# Editing a nanobody against a DUF5615 protein

The target is a DUF5615 domain-containing protein from a Poribacteria bacterium, and the sequence used may be a single domain of it.

Target: MKILIDMNLSIEWVNIFEQHGWHAVHWQEIGDPRASDYTIMDWALANNYVVFTRDLNFGMFLATTRAQGPSVIQVRRPNTLPHNFEDWFVEILHQHEAALERGALLTVDGDRARMRLLPFPAGGL

Starting nanobody: QVQLVESGGGLVQAGGSLRLSCAASGYTSSILVMGWFRQAPGKEREGVAAMNLDGGSTLYADSVKGRFTISRDKGKNTVYLQMDSLKPEDTATYYCAALRRTGEYDYKLHWGQGTQVTVSS

Predicted complex (target, then binder):
Amino acid sequence: MKILIDMNLSIEWVNIFEQHGWHAVHWQEIGDPRASDYTIMDWALANNYVVFTRDLNFGMFLATTRAQGPSVIQVRRPNTLPHNFEDWFVEILHQHEAALERGALLTVDGDRARMRLLPFPAGGL
Amino acid sequence: QVQLVESGGGLVQAGGSLRLSCAASGYTSSILVMGWFRQAPGKEREGVAAMNLDGGSTLYADSVKGRFTISRDKGKNTVYLQMDSLKPEDTATYYCAALRRTGEYDYKLHWGQGTQVTVSS
């Protein structure tokens, strides 16, 4: 699984993902730091990357367009877990790596994580 | 519901040892990971140690490797944290946590209320 880290997350996540056997790149190494969400998503889809972001707009775009990808990992549990929540988060990713490679939205919010397969069904979420 | 009850905290001299325990009760069959977090005053909560209950694999924060050991009772949802060679910087509230699978695609992280560990110099 290849992971593209959005500008709103630390480049330190590259090392975290690679320590767990996943290739990762940060958007600052790829394109314009001011690129739109559409630009980042288009690049991720074209290059078979899963997007890792704090931005809720990515999930909204997937739902409204009924897109089959890219897969998105949304975290709303941001700066409080620099090196202690990743172990638990990594376990969820291992459980669902195949789904994330095919098309899924994983949302991690507070003490909950939920995954939805893409494309979203007719009528929304 | 899952409930987590920690015990074993207290005051100890630097270089000393403590053993924390965490007993899980309620809907425990779907727990995937159990472990320990800590939070010192003015700092962010950080992971200390974790154990995958299926295979028994363990992870440790770099700051505690070689000093702390996580273990479990086989067939029970009780985990322990053996803390040896304690340092003043280990002073914190220690929280038990459990990651539970609540559905095919749903997960919940459960927390205990915490137990205080104070290491005096």
């Amino acid at each position: 699984m290849k992971i593209l880290i959005d500008m709103n997350l630390s480049i330190e996540w590259v090392n975290i993902f690679e320590q767990h056997g996943w290739h990762a790149v940060h958007w600052q190494e790829i394109g314009d730091p001011r690129a739109s969400d559409y630009t980042i998503m288009d690049w991720a889809l074209a290059n078979n990357y899963v997007v890792f972001t704090r931005d809720l707009n990515f999930g909204m775009f997937l739902a409204t367009t009924r897109a089959q990808g890219p897969s998105v990992i949304q975290v709303r549990r941001p700066n409080t877990l620099p090196h202690n929540f990743e172990d638990w988060f990594v376990e969820i990713l291992h459980q669902h790596e195949a789904a994330l490679e095919r098309g899924a939205l994983l949302t991690v919010d507070g003490d909950r994580a939920r995954m939805r397969l893409l494309p979203f069904p007719a009528g929304g979420l | 519901q899952v409930q987590l009850v920690e015990s074993g905290g207290g005051l100890v001299q630097a270089g000393g040892s403590l053993r924390l325990s965490c007993a899980a009760s309620g809907y425990t069959s779907s727990i995937l990971v159990m472990g320990w977090f800590r939070q010192a005053p003015g700092k962010e909560r950080e992971g200390v140690a974790a154990m995958n209950l299926d295979g028994g694999s363990t992870l440790y924060a770099d700051s505690v490797k070689g000093r702390f050991t996580i273990s479990r009772d086989k067939g029970k949802n009780t985990v322990y944290l053996q803390m040896d060679s304690l340092k003043p910087e280990d002073t914190a509230t220690y929280y038990c946590a459990a990651l539970r699978r609540t559905g095919e695609y749903d997960y919940k992280l459960h927390w205990g209320q915490g137990t205080q560990v104070t290491v005096s110099s």

The site combines a helix face, carrying the target's D87, W88, E91, I92 and H96, with a strand running from R112 to L117. The nanobody's CDR3 pairs with that strand through its backbone, while side chains from the CDRs and framework gather around the helix. Numbering is sequential along each chain and follows no antibody scheme.

All structures and outcomes here come from structure prediction, and real binding may differ. Each mutant is compared with the baseline, the best design up to that point.

## Y105V

Y105V, in CDR3, is computed to be unfavorable. The tyrosine lies against the target's H96, M115 and L117, and its backbone hydrogen-bonds to M115. The mutant has no reliable placement, but valine is probably too short to cover that largely nonpolar patch.

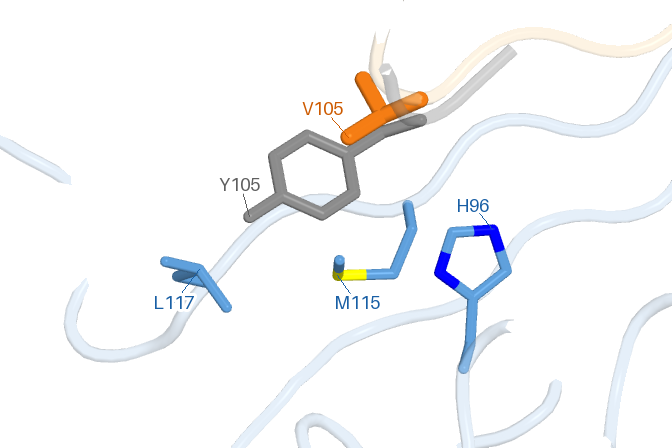
Y105V near the target's H96, M115 and L117, with the old side chain in gray, the new one in orange and target residues in blue. These views use one predicted model apiece and draw its polar contacts as dashes; the discussion ignores those that don't recur across predictions.

## L99R and E104Q

Together, the CDR3 edits L99R and E104Q are computed to be strongly unfavorable. The binder's L99 rests on the target's W88 and I92, whereas E104 only grazes H96. No convincing complex emerges. A charge pushed into a hydrophobic contact is the likelier cause, though neither edit is tested alone.

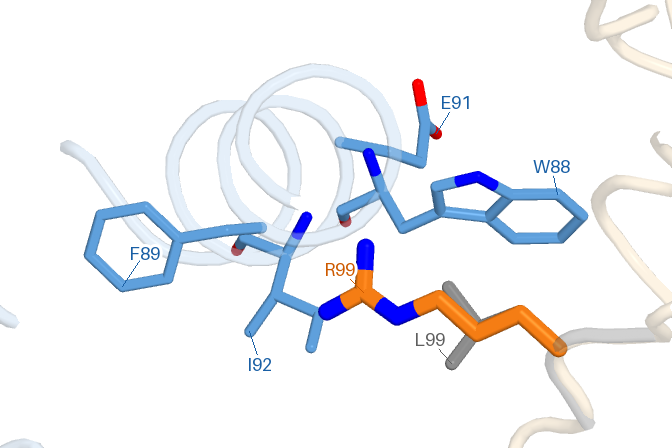
L99R laid onto the earlier design's pose, near the target's W88, E91 and I92.

## L109F

The computed effect of L109F, late in CDR3, is favorable. Like leucine, phenylalanine contacts the target's F85, W88 and D111 and keeps the backbone hydrogen bond to D111. Its ring plausibly fills this aromatic corner better. Elsewhere, the binder's L32 reaches the target's E91, and the binder's W111 loses its hydrogen bond to the target's D111. F109 joins the baseline.

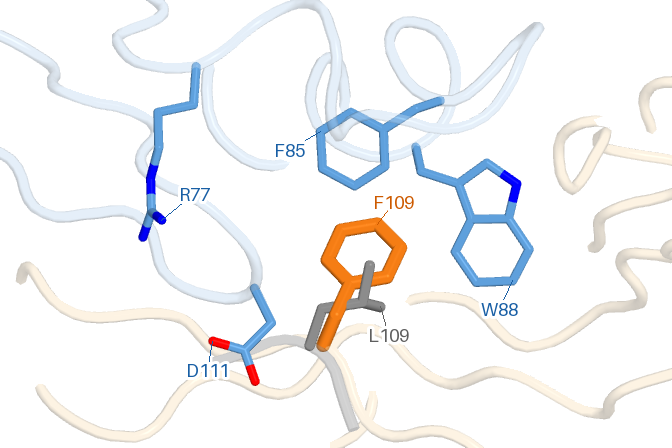
L109F beside the target's F85, W88 and D111.

## Y107L

Y107L, in CDR3, comes out as strongly unfavorable in the computation. The tyrosine touches the target's I92, H96 and A113, hydrogen-bonds to H96 and pairs its backbone with A113. With leucine the docking becomes uncertain, which suggests that this particular baseline leans on the tyrosine to stay seated.

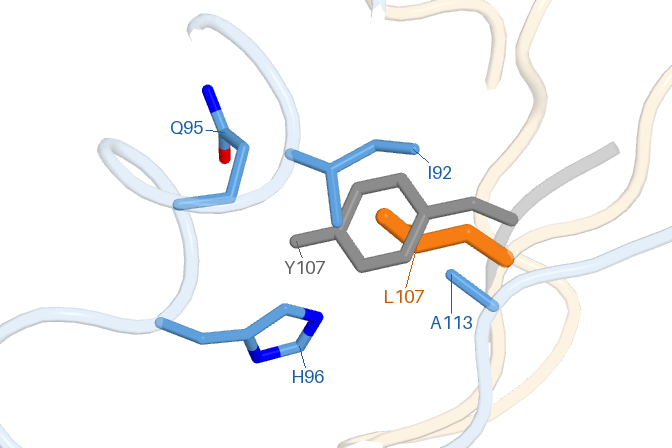
Y107L near the target's I92, Q95, H96 and A113.

## Y107G and F109L

Combining Y107G with F109L is computed to be very unfavorable, and the binder finds no dependable position. Glycine removes the side chain that meets the target's I92 and H96, while leucine undoes the earlier gain beside F85 and W88. Both losses may contribute.

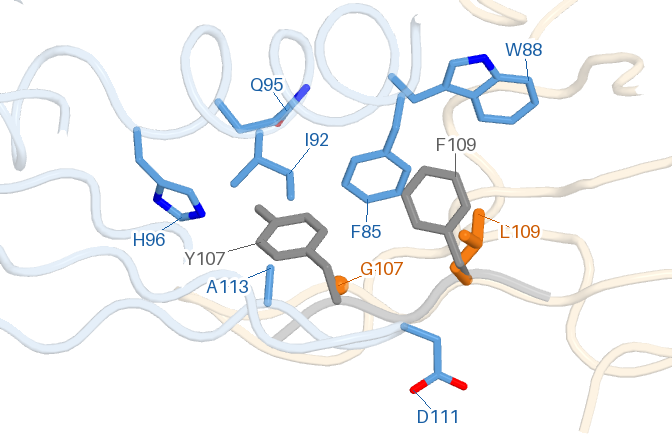
F109L and Y107G laid onto the earlier design's pose, near the target's F85, W88, I92 and H96.

## L32H and D106K

L32H in CDR1 with D106K in CDR3 gives a strongly unfavorable computed result. In the baseline, L32 touches the target's E91 and D106 lies against R114. The mutant cannot be placed with confidence. Repulsion between lysine and that arginine is a reasonable guess, but the histidine's share is unknown.

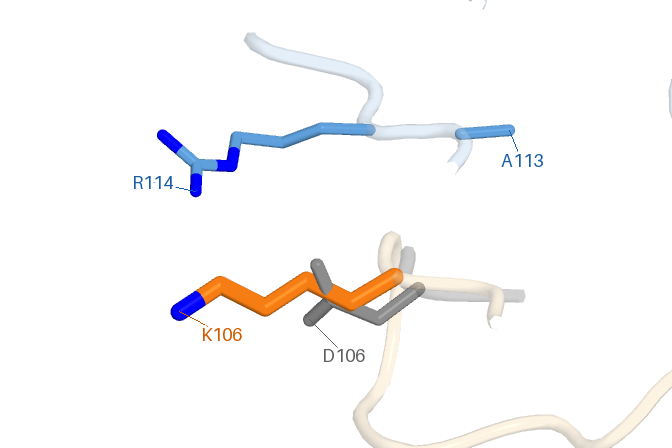
D106K beside the target's A113 and R114.

## Y105I

Y105I is computed to be highly unfavorable. Again no trustworthy arrangement replaces the tyrosine's contacts with the target's H96, M115 and L117. Isoleucine, like valine, is hydrophobic and β-branched, so this patch seems to need the reach or flat face of the ring as well as a nonpolar surface.

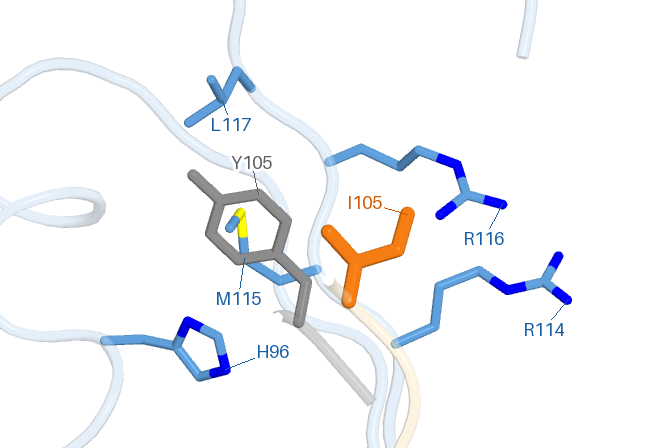
Y105I near the target's H96, M115 and L117.

## V33M and A98M

V33M in CDR1 and A98M in CDR3 are jointly computed to be favorable. M33 contacts the target's W88 and E91, as valine does, and position 98 still only brushes W88. The binder's E46 gains contact with the target's H83, while L32 leaves the target's E91 and R101 loses a hydrogen bond to the target's Q95. These shifts do not clearly explain the gain or assign it to either edit. Both methionines are carried forward.

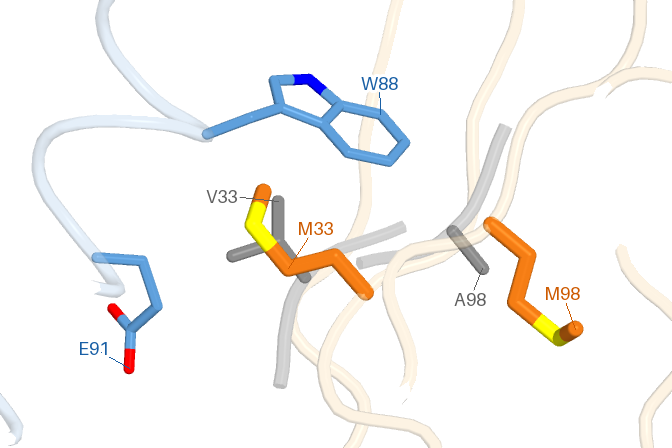
V33M and A98M near the target's W88 and E91.

## Y107F

For Y107F, the computed outcome is strongly unfavorable. Phenylalanine keeps the backbone bond to the target's A113 and contact with Q95 and H96, but loses the hydrogen bond to H96 and the packing against I92 and A113. Perhaps the ring sits differently without its hydroxyl. Gains by the binder's R101 and F109 do not compensate.

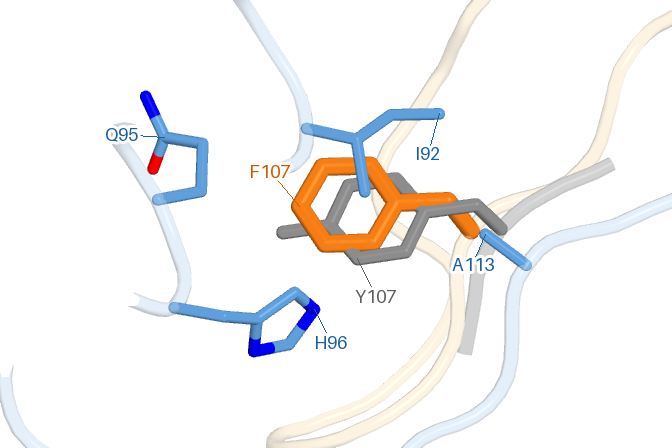
Y107F beside the target's I92, Q95, H96 and A113.

## Y107L alongside M33 and M98

With the methionines in place, Y107L is computed to be neutral, and the baseline stands. Leucine cannot hydrogen-bond to the target's H96, yet it holds the contacts with I92, Q95 and H96 and the backbone bond to A113. Comparison with phenylalanine suggests that reaching I92 matters more than the hydroxyl. The contrast with the earlier Y107L shows how much an edit can depend on its background.

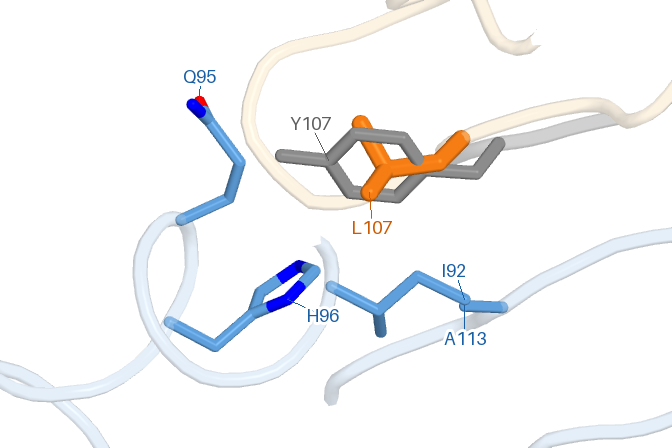
Y107L beside the target's I92, Q95, H96 and A113.

## N52S

N52S, in CDR2, makes essentially no computed difference. In this baseline the asparagine only skims the target's E91, and the shorter serine has no persistent contact, so there is apparently little to lose. N52 stays.

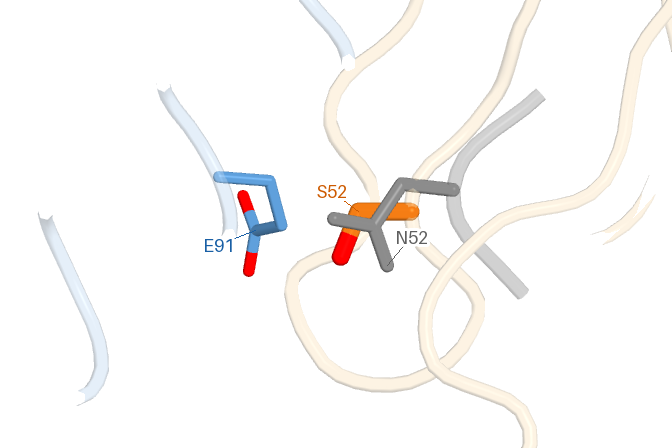
N52S near the target's E91.

## M34V and Y107W

Pairing M34V in CDR1 with Y107W is computed to be strongly unfavorable, leaving no well-defined complex. Tryptophan may be too bulky for the tyrosine's place against the target's I92 and H96. The binder's M34 hardly meets the target's W88, but this position usually supports the nanobody's core, so either edit could be responsible.

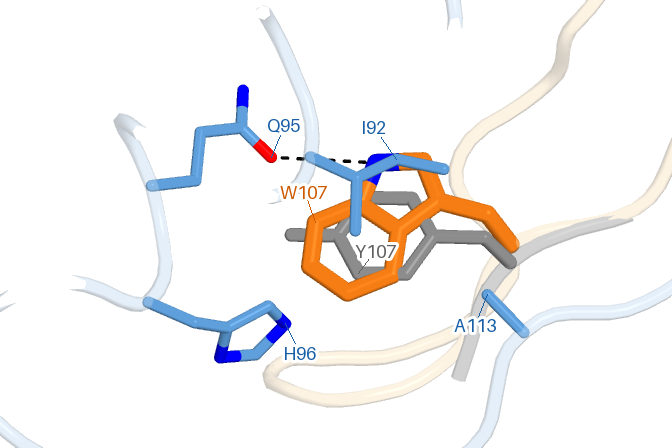
Y107W near the target's I92, Q95, H96 and A113.

## G35R

The computation rates G35R, at the end of CDR1, as unfavorable. Where glycine scarcely contacts the target's W88, arginine lies against it and forms a salt bridge with D87. Although the binder's F109 gains contacts, M33, F37 and E46 lose theirs with the target's E91, W88 and H83, respectively. The long side chain probably crowds its neighbors out, costing more than the salt bridge returns.

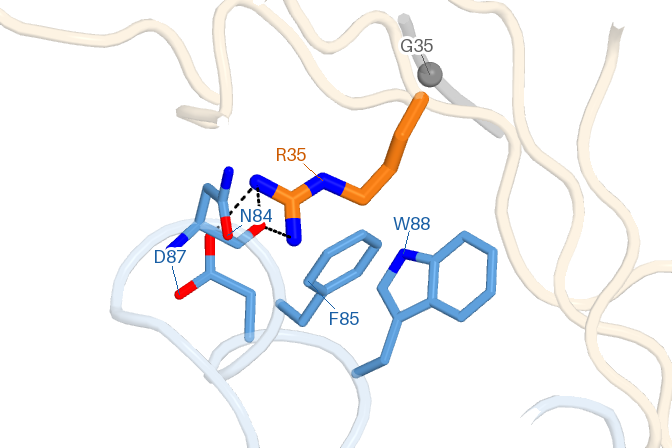
G35R beside the target's F85, D87 and W88.

## Y105V alongside M33, M98 and F109

On this baseline too, Y105V is computed to be unfavorable. This time the complex is interpretable: valine retains the backbone bond and packing with the target's M115 but loses H96 and L117. The strand pairing survives, so the cost likely comes from reduced side-chain coverage.

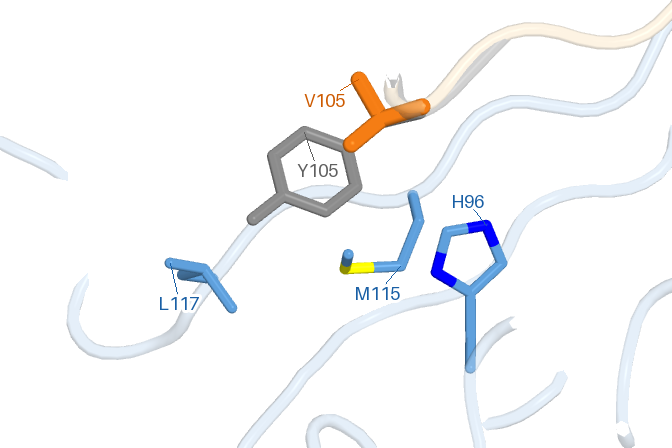
Y105V near the target's H96, M115 and L117.

## F109W

F109W is computed to be about neutral. Tryptophan keeps the target's F85, I92 and D111, including the backbone bond, and extends to V108, R112 and A113, but gives up W88. The exchange appears to balance out, and F109 remains.

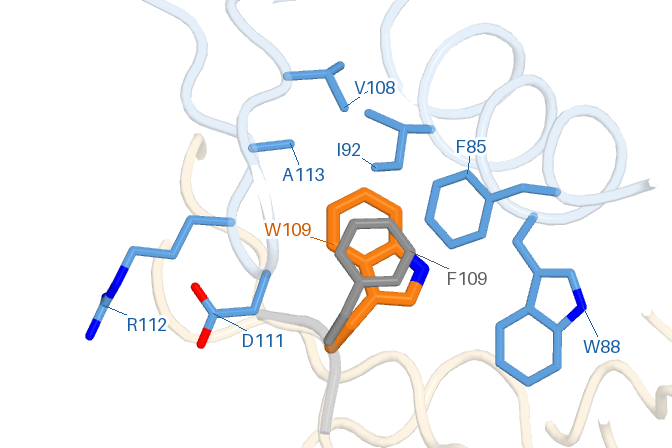
F109W among the target's F85, W88, I92, V108, D111, R112 and A113.

## D106E and Y107L

D106E together with Y107L is computed to be favorable. Aspartate forms a salt bridge with the target's R114, whereas the longer glutamate bridges to both R112 and R114. Leucine again contacts I92, Q95 and H96 and pairs with A113, and the binder's R101 regains its hydrogen bond to Q95. Because Y107L alone is neutral on this baseline, glutamate probably supplies the gain, though it may need leucine beside it. Both enter the baseline.

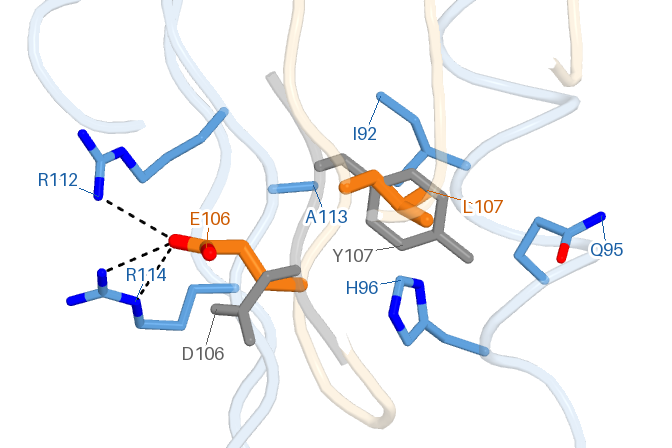
D106E and Y107L near the target's I92, H96, R112 and R114.

## L59H

L59H, in CDR2, has a favorable computed effect. Leucine merely leans on the target's D87, while histidine keeps that contact and adds a hydrogen bond. A polar donor is plausibly a better neighbor for an acidic side chain, and H59 is kept.

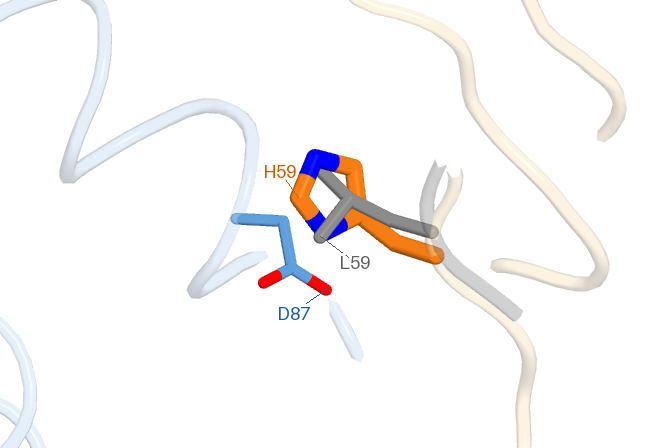
L59H beside the target's D87.

## L107Q

L107Q is computed to be markedly unfavorable. Glutamine restores a hydrogen bond to the target's H96 and preserves the A113 pairing, but loses I92, as phenylalanine does. The binder's E44 and R45 also lose contacts with the target's H83 and P82. A hydrogen bond to H96 seems a poor substitute for hydrophobic contact with I92.

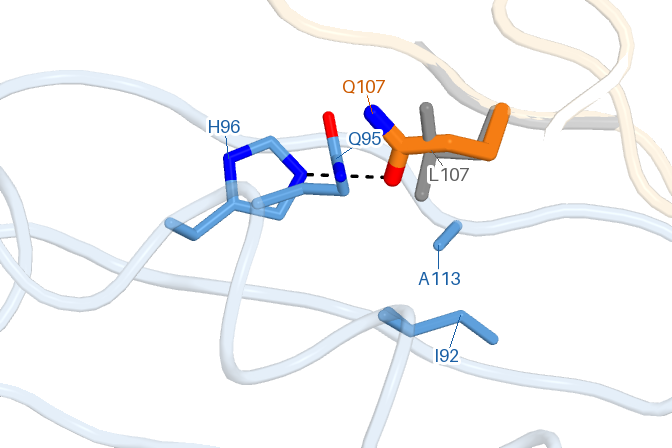
L107Q beside the target's I92, Q95, H96 and A113.

## What this target wants

The best design carries V33M, L59H, A98M, D106E, Y107L and L109F. It is computed to be far more favorable than the start, with a confidently predicted interface.

Final nanobody: QVQLVESGGGLVQAGGSLRLSCAASGYTSSILMMGWFRQAPGKEREGVAAMNLDGGSTHYADSVKGRFTISRDKGKNTVYLQMDSLKPEDTATYYCAMLRRTGEYELKFHWGQGTQVTVSS

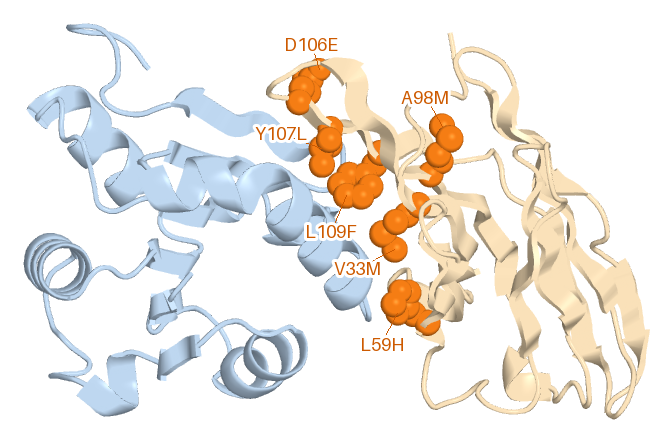
The final complex, with the target in pale blue, the binder in pale orange and side chains that differ from the start as orange spheres.

The predictions favor a CDR3 whose backbone pairs with the target's M115, A113 and D111 through binder positions 105, 107 and 109. They prefer tyrosine at 105, over the target's M115 and L117, and an aromatic ring at 109, beside F85. Position 107 does best with a side chain that reaches the target's I92: tyrosine or, in a suitable background, leucine.

Around the target's W88, the modelled interface is nonpolar, built from the binder's M33, F37, A50, A97 and L99. Nearby, framework residues 44 to 47 meet the target's P82 to N84 loop. At the charged margins, the predictions favor glutamate at 106 for the target's R112 and R114, and histidine at 59 for D87.

They argue against valine or isoleucine at 105, phenylalanine or glutamine at 107, and arginine at 35. Positive charge at 99 or 106, and glycine or tryptophan at 107, also look best avoided, although those are seen only alongside other edits.